Minibinder design against a bacterial DUF4406 domain-containing protein

The binder covers a surface toward the C-terminal end of the target, a bacterial DUF4406 domain-containing protein. That surface is built from one face of a helix, a short strand and the neighbouring loops, and it mixes aromatic, aliphatic, polar and charged side chains. The binder is a 71-residue miniprotein with three helices.

Target sequence: MKVYIAGKITGNPDYKRQFLDAERYLKSQGHITMNPAVLPAGFEHHEYMTICFAMINVCDAVYFLHNWTVSIGARMEFDHAKSIEKILIFQVVERLESPLPSHMYDNPVFLEVGMNAES

Starting binder sequence: QKRIGNLPFSEKQFEALARAILLNLKEQGYSDEEFEKAAEKEFEEIAKGFSPKAKKALRKAFERTKREFLQ

Predicted starting complex, target first:
């Protein structure tokens, strides 16, 4: 099936790894993935939301990373996916983790992909 | 019940949802009283549109997880 990945990008220095891990997992289960973390920088928040809603519309399901509730964009995607009756899947984690891991990516493009602070 | 990938909408999925909600609130730096009020507001908002059976299952997972965070 086609699965959209939803989670926190803006203000999350580990988002590249988290979205990639989810993509690899979902592909290993035989799914096609839609990964918004690869969208180019330079668009406004509402433009990313327009693009991402269209991605959700063509998918069968949305896979929510465990940090999704702190992202206004991902919460908007949750409300949208629920309203159009997409399959909702929630990432299972064995323990709670700090939002700031000890290692950081030093690539500003990935830190700024798609999701501005909700302004 | 809607399902894809490795899990149905199950007790494990309701636990995952509850943990995602409560982890966010715990990281906001609320007092215990503020945390409980915010948690109830979030439960009602997230559970909107779920079936009565799904709301009951989420409530069970939510209260168990909330006790873990308040220990």
């Amino acid at each position: 099936m086609k699965v959209y990945i939803a989670g926190k990008i803006t203000g999350n220095p580990d988002y590249k790894r988290q979205f990639l891990d989810a993509e690899r997992y979902l592909k290993s289960q035989g799914h096609i993935t839609m990964n918004p973390a690869v969208l180019p920088a330079g668009f406004e928040h509402h433009e990313y939301m327009t693009i991402c809603f269209a991605m959700i519309n063509v998918c069968d399901a949305v896979y929510f990373l465990h940090n999704w509730t702190v992202s206004i964009g991902a919460r908007m995607e949750f409300d949208h996916a629920k309203s159009i009756e997409k399959i909702l899947i929630f990432q299972v984690v064995e323990r709670l983790e700090s939002p700031l891991p000890s290692h950081m990516y030093d690539n500003p493009v990935f830190l700024e992909v798609g999701m501005n602070a909700e302004s | 019940q809607k399902r894809i990938g490795n899990l149905p909408f199950s007790e494990k999925q309701f636990e995952a949802l509850a943990r995602a909600i409560l982890l966010n609130l715990k990281e906001q730096g609320y007092s215990d009283e503020e945390f409980e009020k915010a948690a109830e507001k979030e439960f009602e908002e997230i559970a909107k549109g779920f079936s009565p059976k799904a709301k009951k299952a989420l409530r069970k997972a939510f209260e168990r997880t909330k006790r873990e965070f308040l220990q």

Nothing here rests on measurement: every structure and every effect on binding is predicted. Each mutant carries one replacement in the binder and is compared with the working design, meaning the best design found up to that point.

1. Does the A16P mutant bind the target more tightly than the starting design does? Prediction: no, less tightly. A16, in the binder's first helix, rests against target F90 and V92. With proline there, the binder cannot be placed on the target with confidence. Proline lacks the backbone NH that a helix uses for hydrogen bonding, so it probably distorts a helix that lies directly on the target. A16 stays.

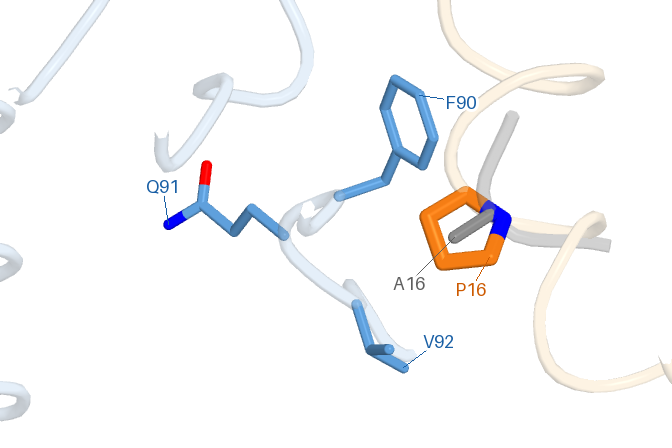
A16P laid onto the earlier design's pose near target F90, Q91 and V92, with the old side chain gray, the new one orange and target residues blue. These views use one predicted model apiece and draw its polar contacts as dashes; the text goes by what most predictions agree on, which may be fewer bonds.

2. Would F69L tighten or loosen the grip on the target? Prediction: tighten it. Position 69 lies in the binder's third helix, near the end of the chain. Neither phenylalanine nor leucine keeps a consistent contact with the target, although the binder sits somewhat differently afterwards. The contacts do not explain the gain, which may be indirect. This mutant becomes the working design.

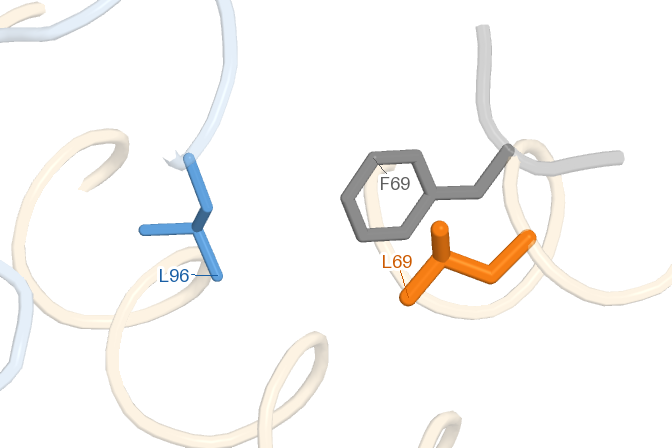
F69L, shown with target L96.

3. How does P8S affect the binder's recognition of the target? Prediction: recognition suffers. P8, in the loop before the binder's first helix, only grazes target L88, yet the serine mutant has no reliable placement. So light a contact hardly accounts for that. Proline restricts backbone motion, and it may hold this loop in a shape that suits the target's strand. P8 is kept.

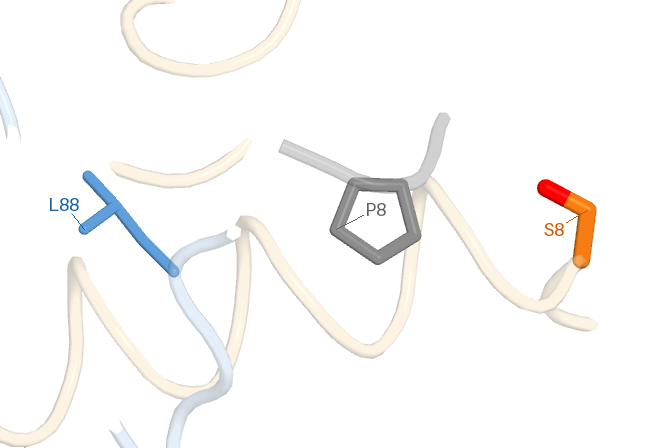
P8S laid onto the earlier design's pose, beside target L88.

4. Would the binder bind better or worse after L69E? Prediction: much better. Where leucine has no lasting contact, glutamate brushes target R95, and the binder adjusts its position. Binder R19 gains a hydrogen bond to the backbone of target V93, and binder A20 settles against target H66. Binder E45 also recovers a salt bridge to target R75 that the starting design has. A negative charge near an arginine is plausibly favorable, but the direct contact is faint, so much of the benefit may come from the new seating. E69 is carried forward.

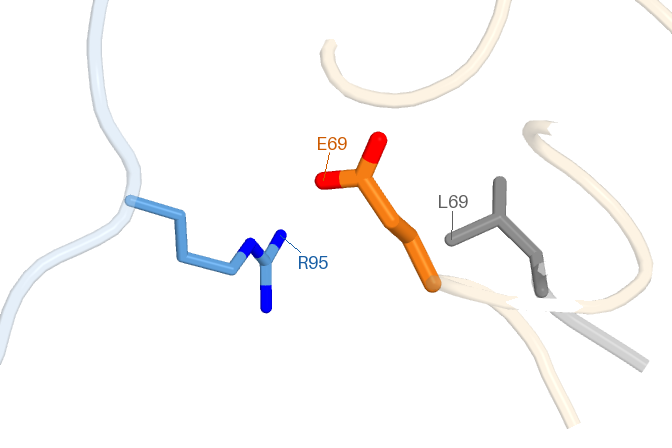
L69E, shown with target R95.

5. Does the A20S mutant hold the target more tightly than the working design does? Prediction: yes, more tightly. A20, in the binder's first helix, lies against target H66 and hydrogen bonds through its backbone to target T69. Serine keeps these interactions and adds hydrogen bonds to both the side chain and the backbone of H66. Elsewhere, binder I4 comes to rest on target F90. The hydroxyl seems to satisfy polar groups on the target loop while taking up little extra room. S20 joins E69 in the working design.

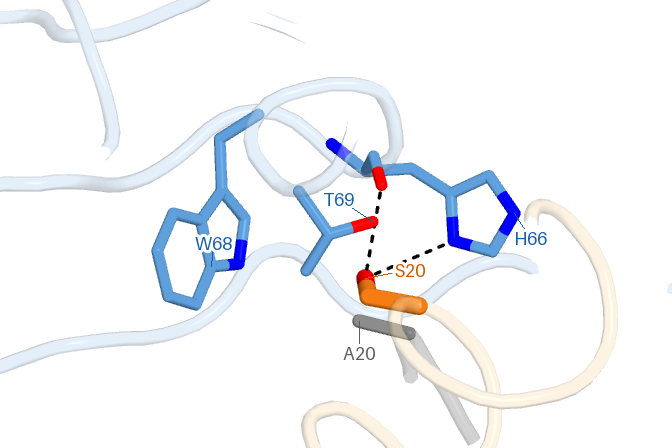
A20S, shown with target H66, W68 and T69.

6. Would L17D strengthen or weaken the hold on the target? Prediction: weaken it greatly. L17, in the binder's first helix, nestles against the aromatic rings of target W68 and F90. The aspartate mutant yields no trustworthy arrangement of the complex. The likely cause is that a short, charged side chain gives up the hydrophobic contact and is costly to bury beside those rings. L17 stays.

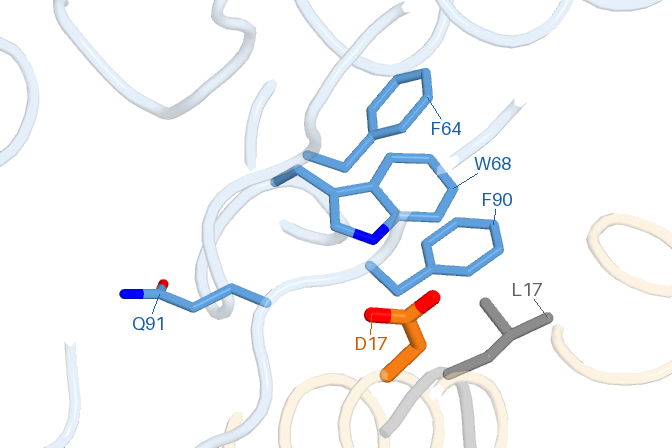
L17D laid onto the earlier design's pose, near target F64, W68, F90 and Q91.

7. What does S20I do to recognition of the target? Prediction: recognition suffers badly. Binder S20 sits close against the target loop, hydrogen bonded to H66 and T69, and with isoleucine the binder's position becomes uncertain. Losing the hydroxyl is unlikely to be the whole story, since alanine is tolerated here. The larger, branched side chain probably does not fit. S20 remains.

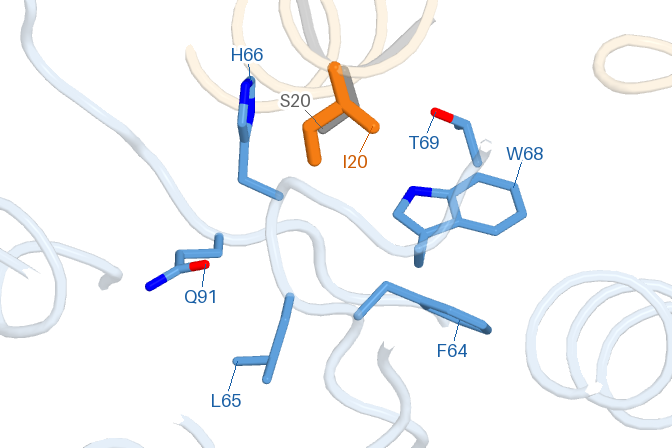
S20I laid onto the earlier design's pose, near target H66, W68 and T69.

8. Is binding better or worse after L17V? Prediction: far worse. Binder L17 reaches both target W68 and F90, whereas the shorter valine reaches only F90. The binder moves, and its I46 picks up a contact with target T69. However, binder K2 leaves target E85, binder I4 leaves F90, and binder S20 loses its bond to the H66 side chain. Hydrophobic character alone appears insufficient at this position. The working design keeps leucine.

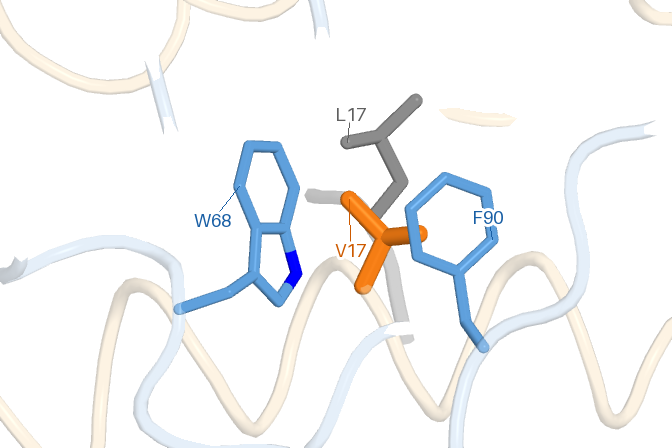
L17V, shown with target W68 and F90.

9. Does the R19Y mutant bind more tightly than the working design? Prediction: no, much less tightly. R19, in the binder's first helix, hydrogen bonds to the backbone of target V93. Tyrosine instead leans on target V93 and R95 and hydrogen bonds to R95, which also forms a salt bridge with binder E69. But the binder is displaced: its S20 loses bonds to the target's H66 side chain and to T69, and its I4 comes off target F90. The new contacts apparently cannot make up for the old. R19 is kept.

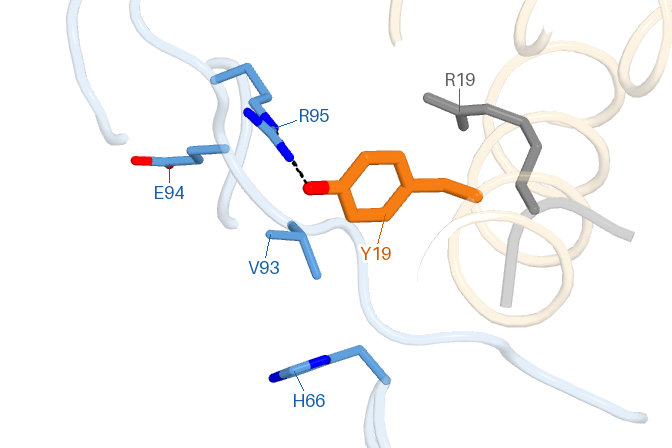
R19Y, shown with target H66, V93, E94 and R95.

10. Would S20R tighten or loosen the grip? Prediction: loosen it considerably. The close contacts of binder S20 with target H66 and T69 give way to a complex that cannot be modelled with confidence. Arginine can donate hydrogen bonds, but it is long and charged. Alongside the results for alanine, serine and isoleucine, this suggests that only a small side chain fits here. Serine stays.

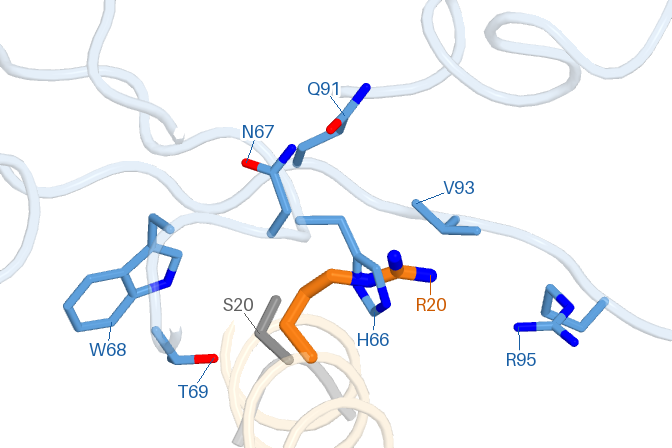
S20R laid onto the earlier design's pose, near target H66, N67, W68 and T69.

11. How does F50V change recognition of the target? Prediction: recognition suffers severely. F50, in the loop after the binder's second helix, lies against F78 and K82 on the target's helix. The valine mutant finds no convincing position on the target. A phenyl ring can cover both an aromatic neighbour and the hydrocarbon stem of a lysine, and valine is probably too small to do so. F50 is retained.

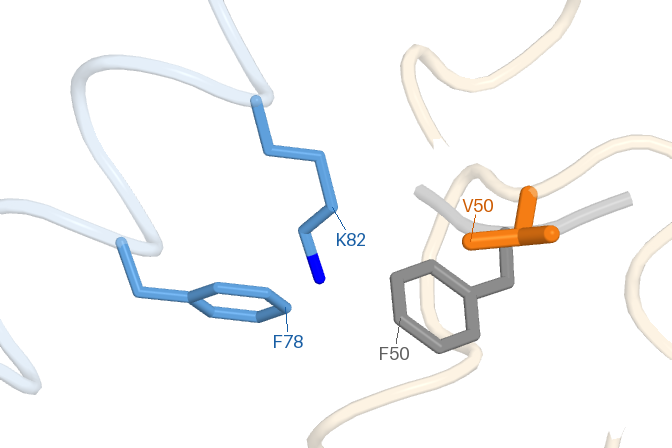
F50V, shown with target F78 and K82.

12. Would the binder do better or worse with L23Y? Prediction: worse, apparently. L23, in the binder's first helix, makes only glancing contact with target H66. Tyrosine lies against target L96 instead. That looks like a reasonable hydrophobic pairing, so the contacts give no clear reason for the decline. L23 stays.

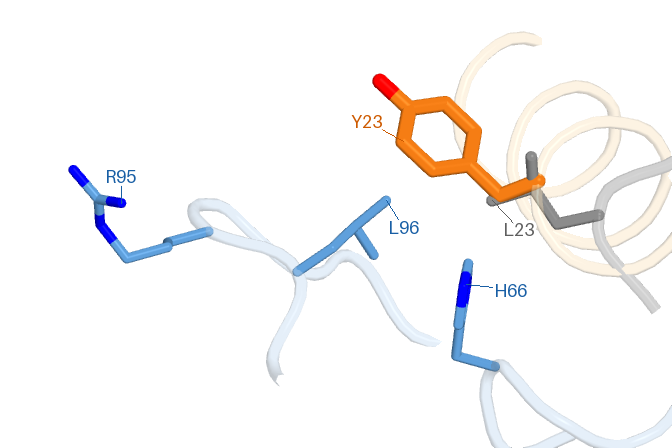
L23Y, shown with target H66, R95 and L96.

13. Does the L23F mutant bind more tightly than the working design? Prediction: no, far less tightly. Like tyrosine, phenylalanine exchanges the light touch on target H66 for contact with target L96. This time binder K2 also parts from target E85, and binder I4 from target L88 and F90. Both aromatic replacements fare worse than leucine, so a bulky ring may interfere with how the helix sits. The working design is unchanged.

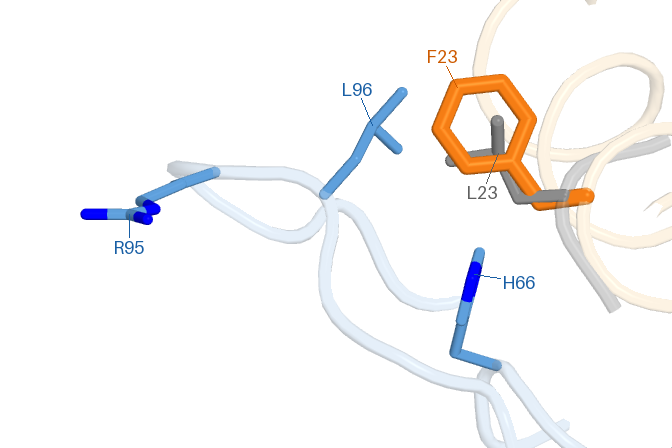
L23F, shown with target H66, R95 and L96.

14. Would R19E firm up or loosen the hold on the target? Prediction: loosen it sharply. Glutamate cannot donate the hydrogen bond that binder R19 makes to the backbone of target V93, and it finds no stable partner of its own. The binder changes position, and its I4 loses target L88 and F90. Negative charge near target E94 may add to the cost, though the uncharged tyrosine also does poorly. R19 remains.

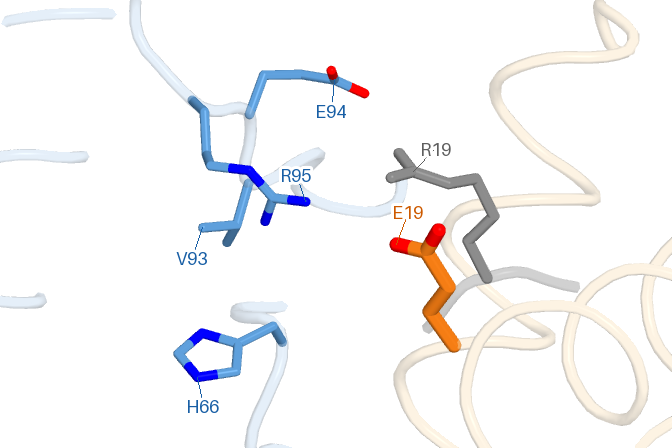
R19E, shown with target H66, V93, E94 and R95.

15. What is the effect of R19K on recognition? Prediction: recognition suffers greatly. Lysine keeps the positive charge but only skims target E94, and the bond to the target's V93 backbone disappears. The binder moves, and its K2 loses target E85. Every replacement tried at position 19 gives up that backbone bond, which suggests that arginine's reach and guanidinium group matter more than charge alone. Arginine stays.

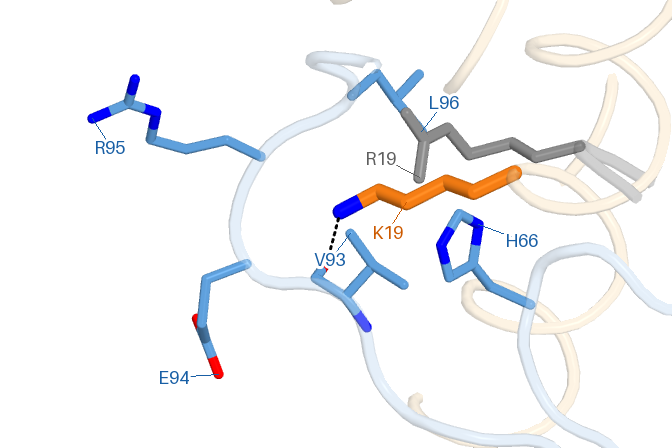
R19K, shown with target H66, V93, E94, R95 and L96.

16. Would the binder bind better or worse after K48Y? Prediction: neither, it should be similar. K48, in the loop after the binder's second helix, hydrogen bonds to target K82 through its backbone. Tyrosine keeps that bond, which may explain why so different a side chain is tolerated. The binder does reposition, losing the contacts of its K2 with target E85 and its I4 with target F90, but at no evident cost. With nothing gained, K48 stays.

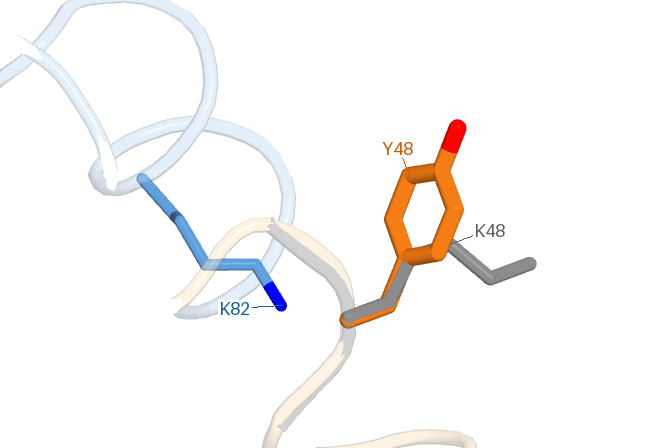
K48Y beside target K82, with the old binder laid onto the new pose.

17. Does the L17M mutant grip the target more tightly than the working design? Prediction: no, much less tightly. Like valine, methionine keeps binder position 17 in touch with target F90 but not target W68. The binder resettles, with its E68 and E69 forming salt bridges to target R95. Meanwhile binder K2 leaves target E85, binder I4 leaves F90, and binder N24 loses a hydrogen bond to the backbone of target H66. Methionine is long enough, so leucine's branched shape is probably what suits the two rings. L17 is kept.

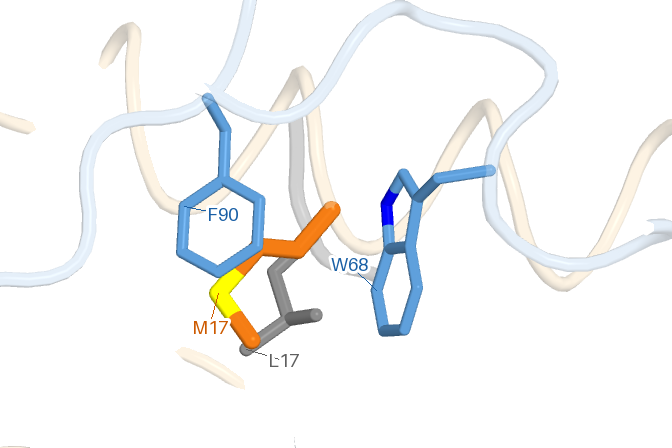
L17M, shown with target W68 and F90.

18. Would E42L tighten or loosen the grip on the target? Prediction: loosen it a great deal. E42, in the binder's second helix, forms a salt bridge with target R75. Leucine cannot, and the binder adopts a different pose, with L42 against target A54, M55 and V58. The charge pair probably helps to register the binder on its site, while an exposed leucine may invite a competing hydrophobic contact. E42 stays.

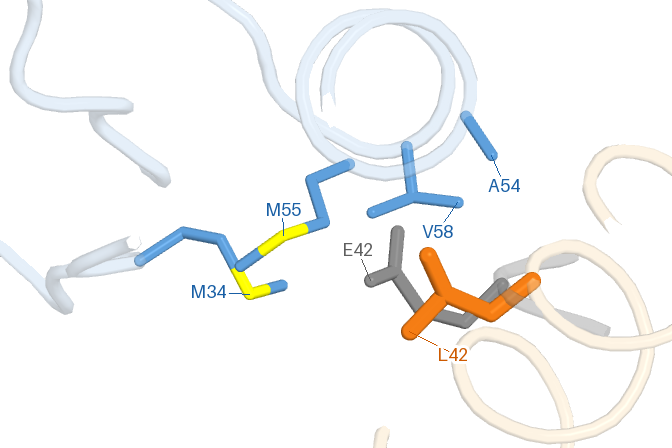
E42L near target M34, A54, M55 and V58, with the old binder laid onto the new pose.

The best design overall is the one from mutant 5, which differs from the start by A20S and F69E, the latter reached by way of leucine. It is predicted to bind far better than the starting design, and its interface is modelled with confidence.

Final binder sequence: QKRIGNLPFSEKQFEALARSILLNLKEQGYSDEEFEKAAEKEFEEIAKGFSPKAKKALRKAFERTKREELQ

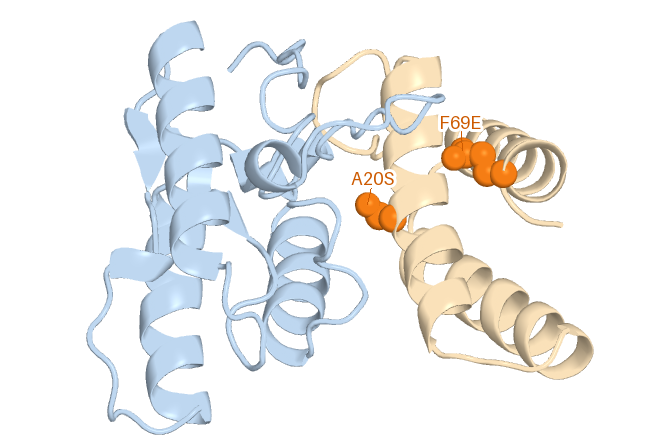
The whole final complex, with the target pale blue, the binder pale orange and the side chains that differ from the start as orange spheres.

For this target, the predictions favor a hydrophobic centre with well-placed polar contacts around it. Target W68 and F90 are best served by leucine at binder position 17, with A16 alongside against F90 and V92. Target F78 and K82 favor a large ring at binder position 50, next to I46. The target loop at H66 and T69 favors a small hydrogen-bonding side chain at binder position 20, with serine the best of those tried. Binder R19 supplies a bond to the target's V93 backbone, binder E42 and E45 pair with target R75, and glutamate is preferred at binder position 69, near target R95. Binder position 48 bonds through its backbone and accepts either lysine or tyrosine.

The predictions argue against putting proline at binder position 16, bulk at 20, aromatic rings at 23 or leucine at 42, and against replacing P8, L17, R19 or F50 with the residues tried. They also suggest that a new contact toward target R95 or L96 is worth little if it disturbs the binder's seating on the rest of the site.